Substitutions in a minibinder designed against FabR

The target is the bacterial HTH-type transcriptional repressor FabR: MRAAAEILDEGGSEDAVTLRAVARRIGIAAPSIYRHFTDRDQILLAVVREAFAELKGRIEAELAEMDEPDARLRSVCTTYLDFALERPKRYRILFGGVWNAARAAENPEMTPAAEQIGQDVFALLAQAVQDCADAGLSRSTSAFSDATALWAGLHGLAELRPAAPMFPWPDGVLAVLVDRLALLD

The starting binder is an 88-residue helical protein: MSEEFREDFLELLSQYVQAAFEGDYPDANEIFEDIIELLADEAIRTGNDLVIELLVLFLEAEDSIKSEEDVRELAEDAEEIIEELAQQ

Modelled complex:
């Protein structure tokens, strides 16, 4: 805003303003900060829930049209990366460190909700790996461990490809990640 | 974008910048939290990508504002996004 920039340039006596700021900061530090932190975390949790609901809904819609375990696993992974590409700011809220689970953990009432929000989406990935193993298509003996590794790889692609657009990314890099980390034959 | 949301955001942004430059840090911090709340509520209401971009901008700036220059840069970045949103 023009007015805001002009006010910044026209700042008055900084010594006098600084002294008033210190006095006011001392007077409202503890109760005000505590109240706003709690309300903010609850609102941010609602935003996180909505972003996860969109990702979960996209995955579930794709899975409703598929029966083959390996096709289902690949679809979960492509849908995840498509979400990251199409909704980059929502992706950052979920996985990019913008949402700070440590701040939520300072409010014990929020900690179980924060942990549950991502668990439903992760469970879809882990079940897809397990289904491949049950069908003899994957050598996985721990769907949780292998889905965790696969998720870390998907996150790495979601962050690295936009950050390094000049790198000559192989066309099949996603398929390589899925095959190796989900131990597909 | 509702005109009410745009007016409320720009008013809060102007108030934030003024408080920060006057050195009234308790007021500036309170207004910053009000901005985050307004943006989060609008993001939930509309799902608009540019509103979410504004929210991310302020969340990322929260721990990195150290100077008047940082405040100026945040305000300029926010105004760019608001102008783009107004064109939708």
């Amino acid at each position: 805003m023009r007015a805001a920039a002009e006010i910044l340039d026209e700042g008055g006596s900084e010594d006098a303003v600084t002294l008033r700021a210190v006095a006011r900061r001392i007077g409202i530090a503890a109760p005000s900060i505590y109240r706003h932190f709690t309300d903010r975390d609850q609102i941010l949790l609602a935003v996180v829930r909505e972003a996860f609901a969109e990702l979960k809904g996209r995955i579930e819609a794709e899975l409703a049209e598929m029966d083959e375990p390996d096709a289902r696993l690949r679809s979960v992974c492509t849908t995840y990366l498509d979400f990251a590409l199409e909704r980059p700011k929502r992706y950052r809220i979920l996985f990019g460190g913008v949402w700070n689970a440590a701040r939520a953990a300072e409010n014990p009432e929020m900690t179980p909700a924060a942990e549950q929000i991502g668990q439903d989406v992760f469970a879809l990935l882990a079940q897809a790996v397990q289904d491949c193993a049950d069908a003899g298509l994957s050598r996985s003996t721990s769907a949780f461990s292998d889905a965790t590794a696969l998720w870390a790889g998907l996150h790495g692609l979601a962050e690295l490809r936009p950050a390094a657009p000049m790198f000559p990314w192989p066309d099949g890099v996603l398929a390589v990640l899925v095959d190796r980390l989900a131990l597909l034959d | 974008m509702s005109e009410e949301f745009r007016e409320d955001f720009l008013e809060l942004l102007s108030q934030y910048v003024q408080a920060a430059f006057e050195g009234d840090y308790p007021d500036a911090n309170e207004i910053f939290e009000d901005i985050i709340e307004l943006l989060a509520d609008e993001a939930i209401r509309t799902g608009n990508d540019l509103v979410i971009e504004l929210l991310v901008l302020f969340l990322e700036a929260e721990d990195s504002i150290k100077s008047e220059e940082d405040v100026r840069e945040l305000a300029e970045d926010a105004e760019e996004i608001i102008e783009e949103l107004a064109q939708q």

The site on FabR is mostly helical. It combines nonpolar residues (Ile43, Leu44, Val47, Ile93, Val98) with many basic ones (Arg40, Arg87, Lys89, Arg90, Arg92, Arg103), and the binder faces it with helices 2 and 3. All structures here are predicted, and each binding outcome is computed from them, not measured. Every mutant is made from and compared with the parent, the best design up to that point. Substitutions are always in the binder.

Leu10 to Ile with Phe21 to Tyr is predicted to be neutral, and the parent stays. Both positions are in helix 1 and make no steady contact with FabR before or after. The pose shifts and binder Glu37 gains a hydrogen bond to target His36, with no evident benefit.

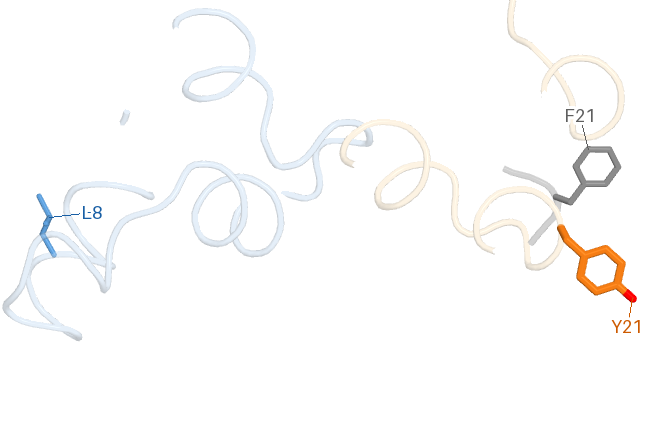
Phe21 to Tyr near target Leu8, with the old side chain in gray, the new one in orange and the target in blue. Dashes in these pictures mark polar contacts in a single prediction; the text counts only contacts that most of the models share.

Ile52 to Tyr with Val56 to Ile ranks far higher and becomes the parent. Both lie in helix 3. Tyr52 keeps the packing against target Lys89 and Arg90 and also reaches Ile93, while Ile56 adds target Arg92 to its contacts with Lys89 and Ile93. The larger side chains probably cover Ile93 and the aliphatic stems of the basic residues more fully, though their contributions cannot be separated. In the shifted pose, binder Ile44 gains target Glu50 and binder Glu37 leaves target Ile43.

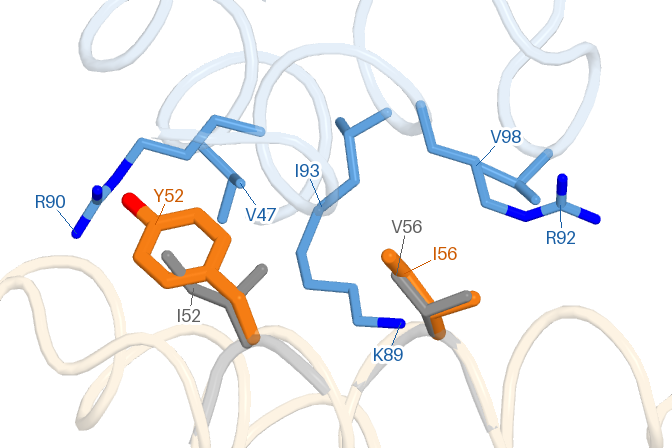
Ile52 to Tyr and Val56 to Ile among target Lys89, Arg90, Arg92 and Ile93, with the old binder laid onto the new pose.

Ile36 to Val with Leu55 to His is predicted to be strongly deleterious and is discarded. In the parent, Ile36 in helix 2 rests on target Arg40, and Leu55 in helix 3 on target Val47 and Ile93. The mutant cannot be placed confidently on FabR. Shortening one nonpolar side chain or putting a polar ring against a hydrophobic patch could each be responsible.

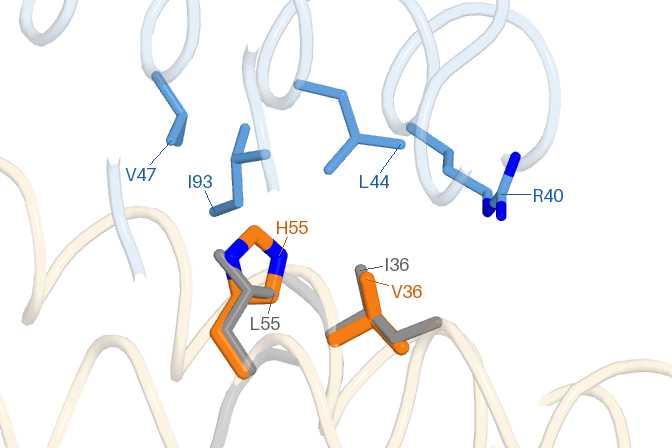
Ile36 to Val and Leu55 to His, laid onto the parent's pose, with target Arg40, Leu44, Val47 and Ile93.

Glu37 to Arg with Asp41 to Ala ranks higher, and both helix 2 substitutions are carried forward. Glu37 sits close to the like charge of target Asp39, and Asp41 lies against nonpolar target Ile43. After a shift in pose, Arg37 only grazes target Arg40 and Ile43, and Ala41 has little contact with Ile43. The gain therefore seems to come from removing poorly placed negative charge at one or both positions.

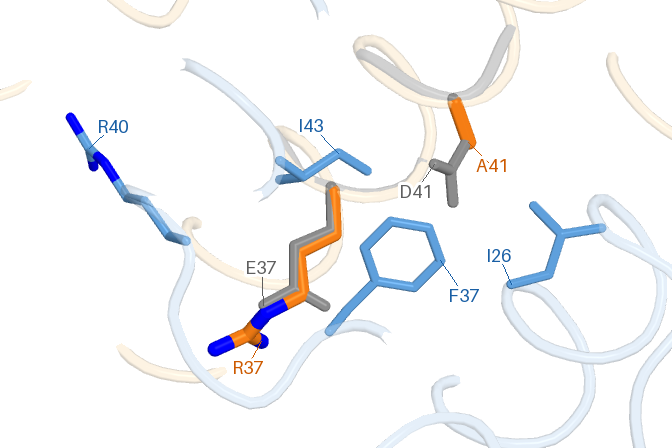
Glu37 to Arg and Asp41 to Ala beside target Arg40 and Ile43, with the old binder laid onto the new pose.

Gln15 to Glu with Asp27 to Glu leaves the ranking about the same and is not kept. Neither position, in helices 1 and 2 respectively, holds a steady contact with FabR. The pose moves, and a new hydrogen bond from binder Arg37 to the backbone of target Thr38 makes no apparent difference.

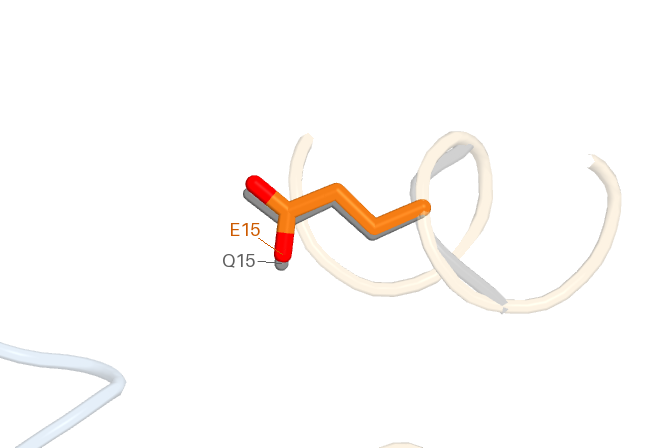
Gln15 to Glu, with the old binder laid onto the new pose and no target residue close enough to draw.

Glu4 to Arg with Glu62 to Lys ranks far lower, so the parent stands. Position 4 in helix 1 stays off the interface. Glu62 in helix 3 forms salt bridges with target Arg40 and Arg103, whereas Lys62 pairs with target Glu106 in a shifted pose where binder Ile36 loses Arg40. Reversing the charge beside these arginines is the likely cause, and the replacement salt bridge does not appear to compensate.

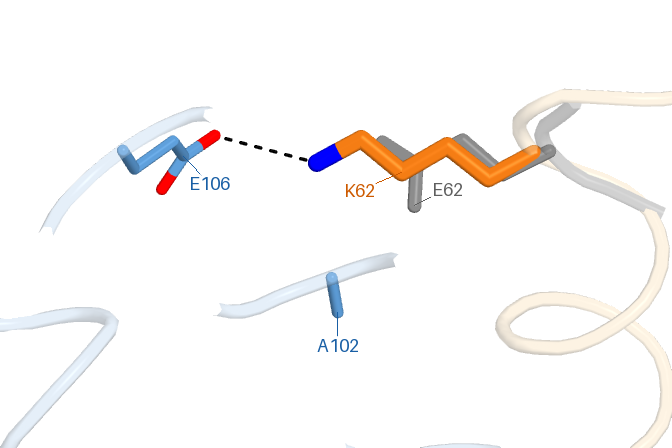
Glu62 to Lys near target Ala102 and Glu106, with the old binder laid onto the new pose.

Glu33 to Ile with Arg45 to Gln, both in helix 2, is predicted to be neutral and is set aside. Glu33's salt bridge to target Arg40 gives way to a glancing contact with target Ile43, and position 45 has no steady partner. As the pose shifts, binder Glu62 packs against Arg40, while binder Ile36 and Ala40 lose packing. The salt bridge at position 33 thus looks dispensable.

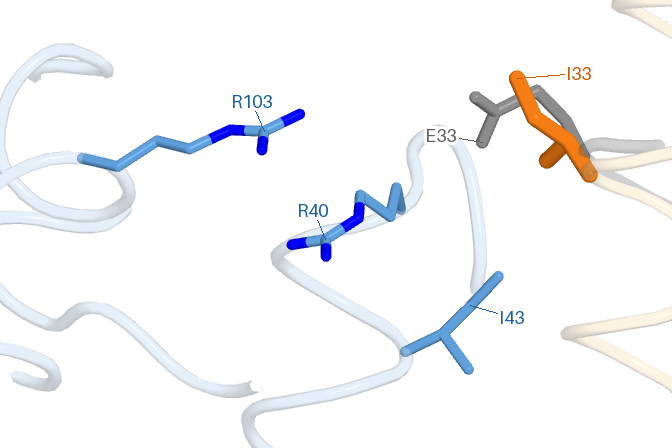
Glu33 to Ile with target Arg40, Ile43 and Arg103.

Asp27 to His with Glu79 to Gln ranks level with the parent, which is retained. The pose shifts, but these positions in helices 2 and 4 form no lasting contact with FabR, which may be why losing their charges matters little.

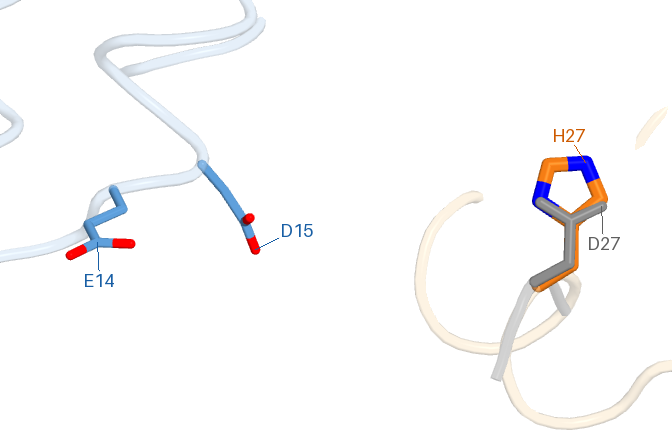
Asp27 to His near target Glu14 and Asp15.

Gln18 to Met with Arg37 to Tyr is predicted to be deleterious and is dropped. Position 18 in helix 1 remains out of contact. Tyr37 packs against target Asp39 and Ile43, where Arg37 only brushes the surface, so added contact does not ensure a higher rank. A positive charge may suit the neighborhood of Asp39 better, but the contacts do not settle this.

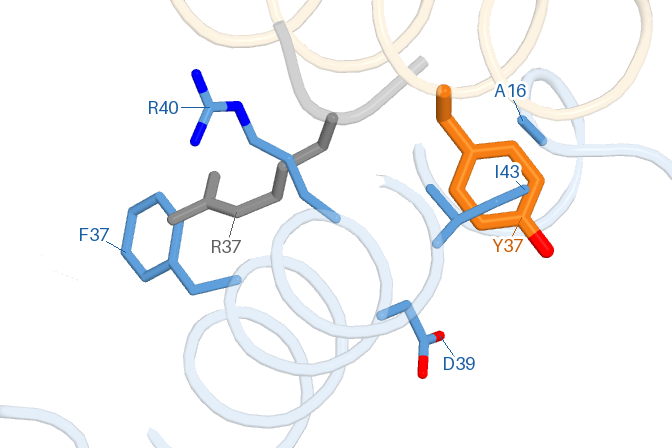
Arg37 to Tyr among target Asp39, Arg40 and Ile43.

Leu13 to Met has no clear effect on the ranking and is not adopted. The pose shifts, but this helix 1 position stays nonpolar and has no steady target partner.

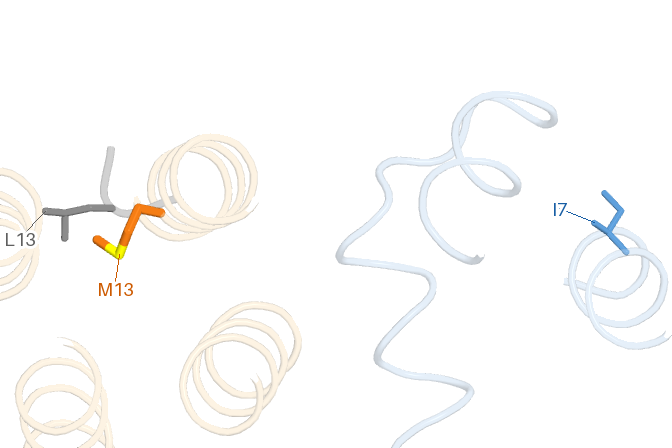
Leu13 to Met near target Ile7.

Tyr52 to Glu with Ala75 to Pro ranks far below the parent and is discarded. Tyr52 packs against target Arg90 and Ile93. Glu52 still touches Ile93 and forms a salt bridge with Arg90, but Arg90 loses its hydrogen bond to the backbone of binder Gly47 and its salt bridge to binder Asp49. Glu52 may be competing with these partners, and a new salt bridge from binder Asp8 to target Arg25 does not rescue the mutant. Pro75 is off the interface but could also contribute by distorting helix 4.

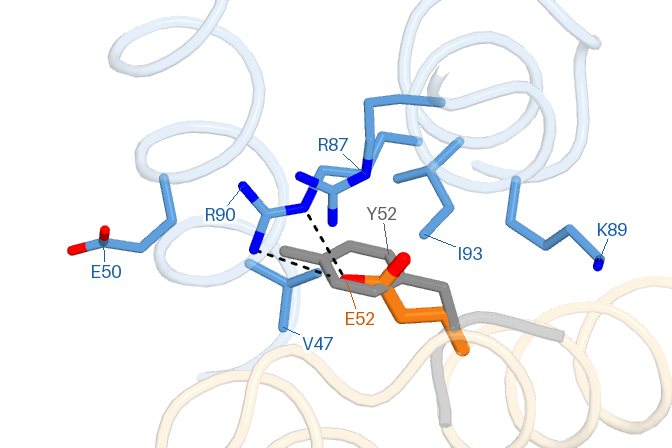
Tyr52 to Glu with target Val47, Lys89, Arg90 and Ile93.

Phe5 to Leu with Ile36 to Asp is predicted to be highly deleterious and is not kept. Phe5 in helix 1 has no steady target contact, while Ile36 packs against target Arg40 and Leu44. The mutant yields no reliable pose. Together with the earlier valine mutant, this suggests that position 36 needs isoleucine's nonpolar bulk, although neither substitution is tested alone.

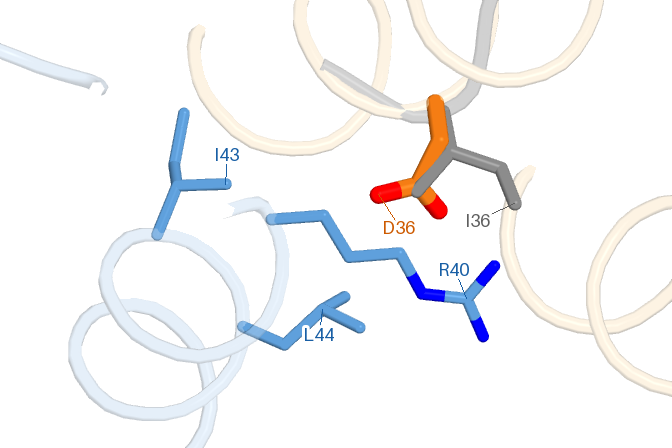
Ile36 to Asp, laid onto the parent's pose, with target Arg40, Ile43 and Leu44.

Asp49 to Glu is predicted to be beneficial and gives the new parent. In helix 3, Asp49 forms salt bridges with target Arg87 and Arg90. Glu49 keeps the bridge to Arg90, packs against target Arg87, Lys89 and Arg90, and hydrogen-bonds to the backbone of Lys89 and Arg90. Binder Tyr52 also gains target Val47. The gain belongs to this one substitution, probably because the extra methylene brings the carboxylate within reach of the backbone.

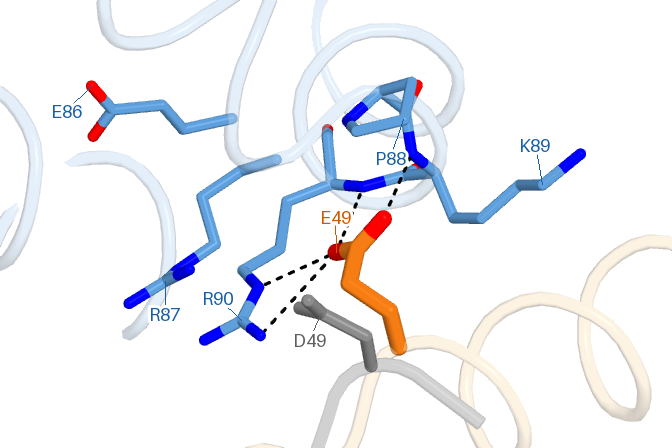
Asp49 to Glu against target Glu86, Arg87, Pro88, Lys89 and Arg90.

Glu33 to Tyr with Tyr52 to Asn ranks much lower, leaving the parent in place. Tyr33 packs against target His36 and Arg40 but cannot form Glu33's salt bridge. The smaller Asn52 touches target Lys89 and Ile93 and gives up Val47 and Arg90. In the shifted pose, target Arg90 gains a hydrogen bond to the backbone of binder Ala43 but loses its bonds to binder Gly47 and Glu49. The resemblance to the Glu52 mutant points to loss of the ring at 52, though Tyr33 may share responsibility.

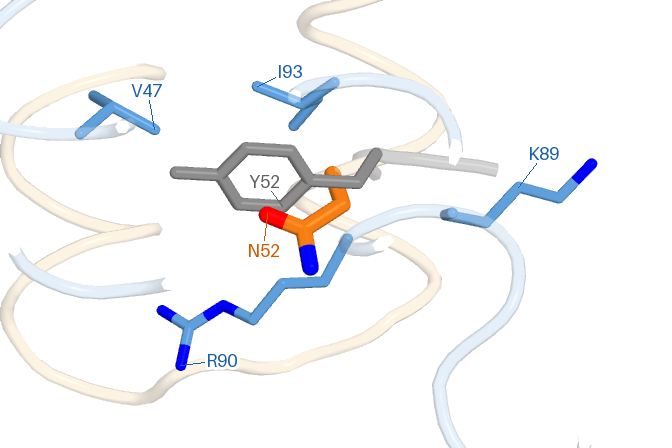
Tyr52 to Asn with target Val47, Lys89, Arg90 and Ile93.

Gln18 to Glu with Glu33 to Leu ranks higher and is carried forward. Position 18 again has no steady contact. Leu33 trades the salt bridge with target Arg40 for packing against target His36, Asp39, Arg40 and Ile43. The pose shifts, bringing binder Ile36 and Arg37 onto Ile43 and binder Glu49 onto target Pro88, while binder Ala40, Ile44 and Glu60 lose some packing. Leu33 is the likelier source of the gain, and its shape may fit here better than that of the β-branched isoleucine.

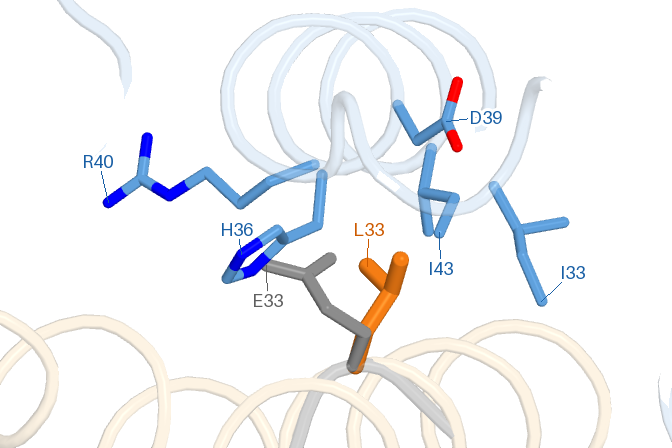
Glu33 to Leu among target His36, Asp39, Arg40 and Ile43, with the old binder laid onto the new pose.

This mutant is the best design overall, ranking far above the start with a confidently predicted interface. It carries Glu18, Leu33, Arg37, Ala41, Glu49, Tyr52 and Ile56.

Its sequence is: MSEEFREDFLELLSQYVEAAFEGDYPDANEIFLDIIRLLAAEAIRTGNELVYELLILFLEAEDSIKSEEDVRELAEDAEEIIEELAQQ

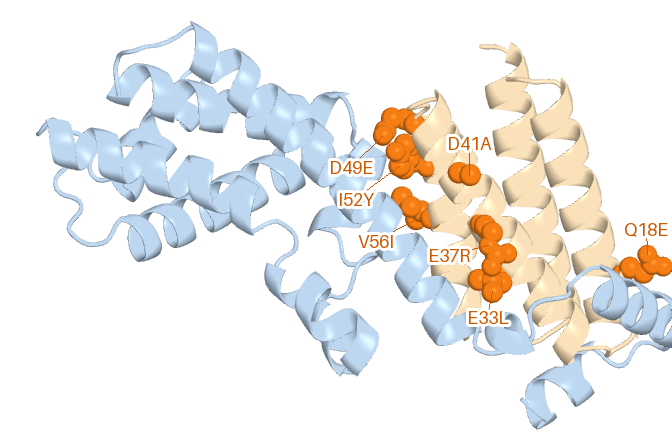
The final complex, with FabR in pale blue, the binder in pale orange and the side chains that differ from the start as orange spheres.

Against FabR, the predictions favor a nonpolar binder face bordered by well-placed acidic residues. In helix 2, they favor leucine at 33 and isoleucine at 36 over target Ile43, with Ile44 on target Val47. In helix 3, they favor tyrosine at 52 and large aliphatic side chains at 55, 56 and 59, which together cover target Leu44, Val47, Ile93 and Val98. Glutamates at binder positions 49, 60 and 62 pair with target Arg90, Arg92 and Arg40 respectively, and the backbone of binder Gly47 also holds Arg90.

The predictions disfavor smaller or more polar side chains at binder positions 36, 52 and 55, a positive charge at 62, tyrosine at 37, and the acidic pair at 37 and 41 near target Asp39 and Ile43, although all of these inferences rest on double mutants. Mutants confined to positions outside the interface make little predicted difference.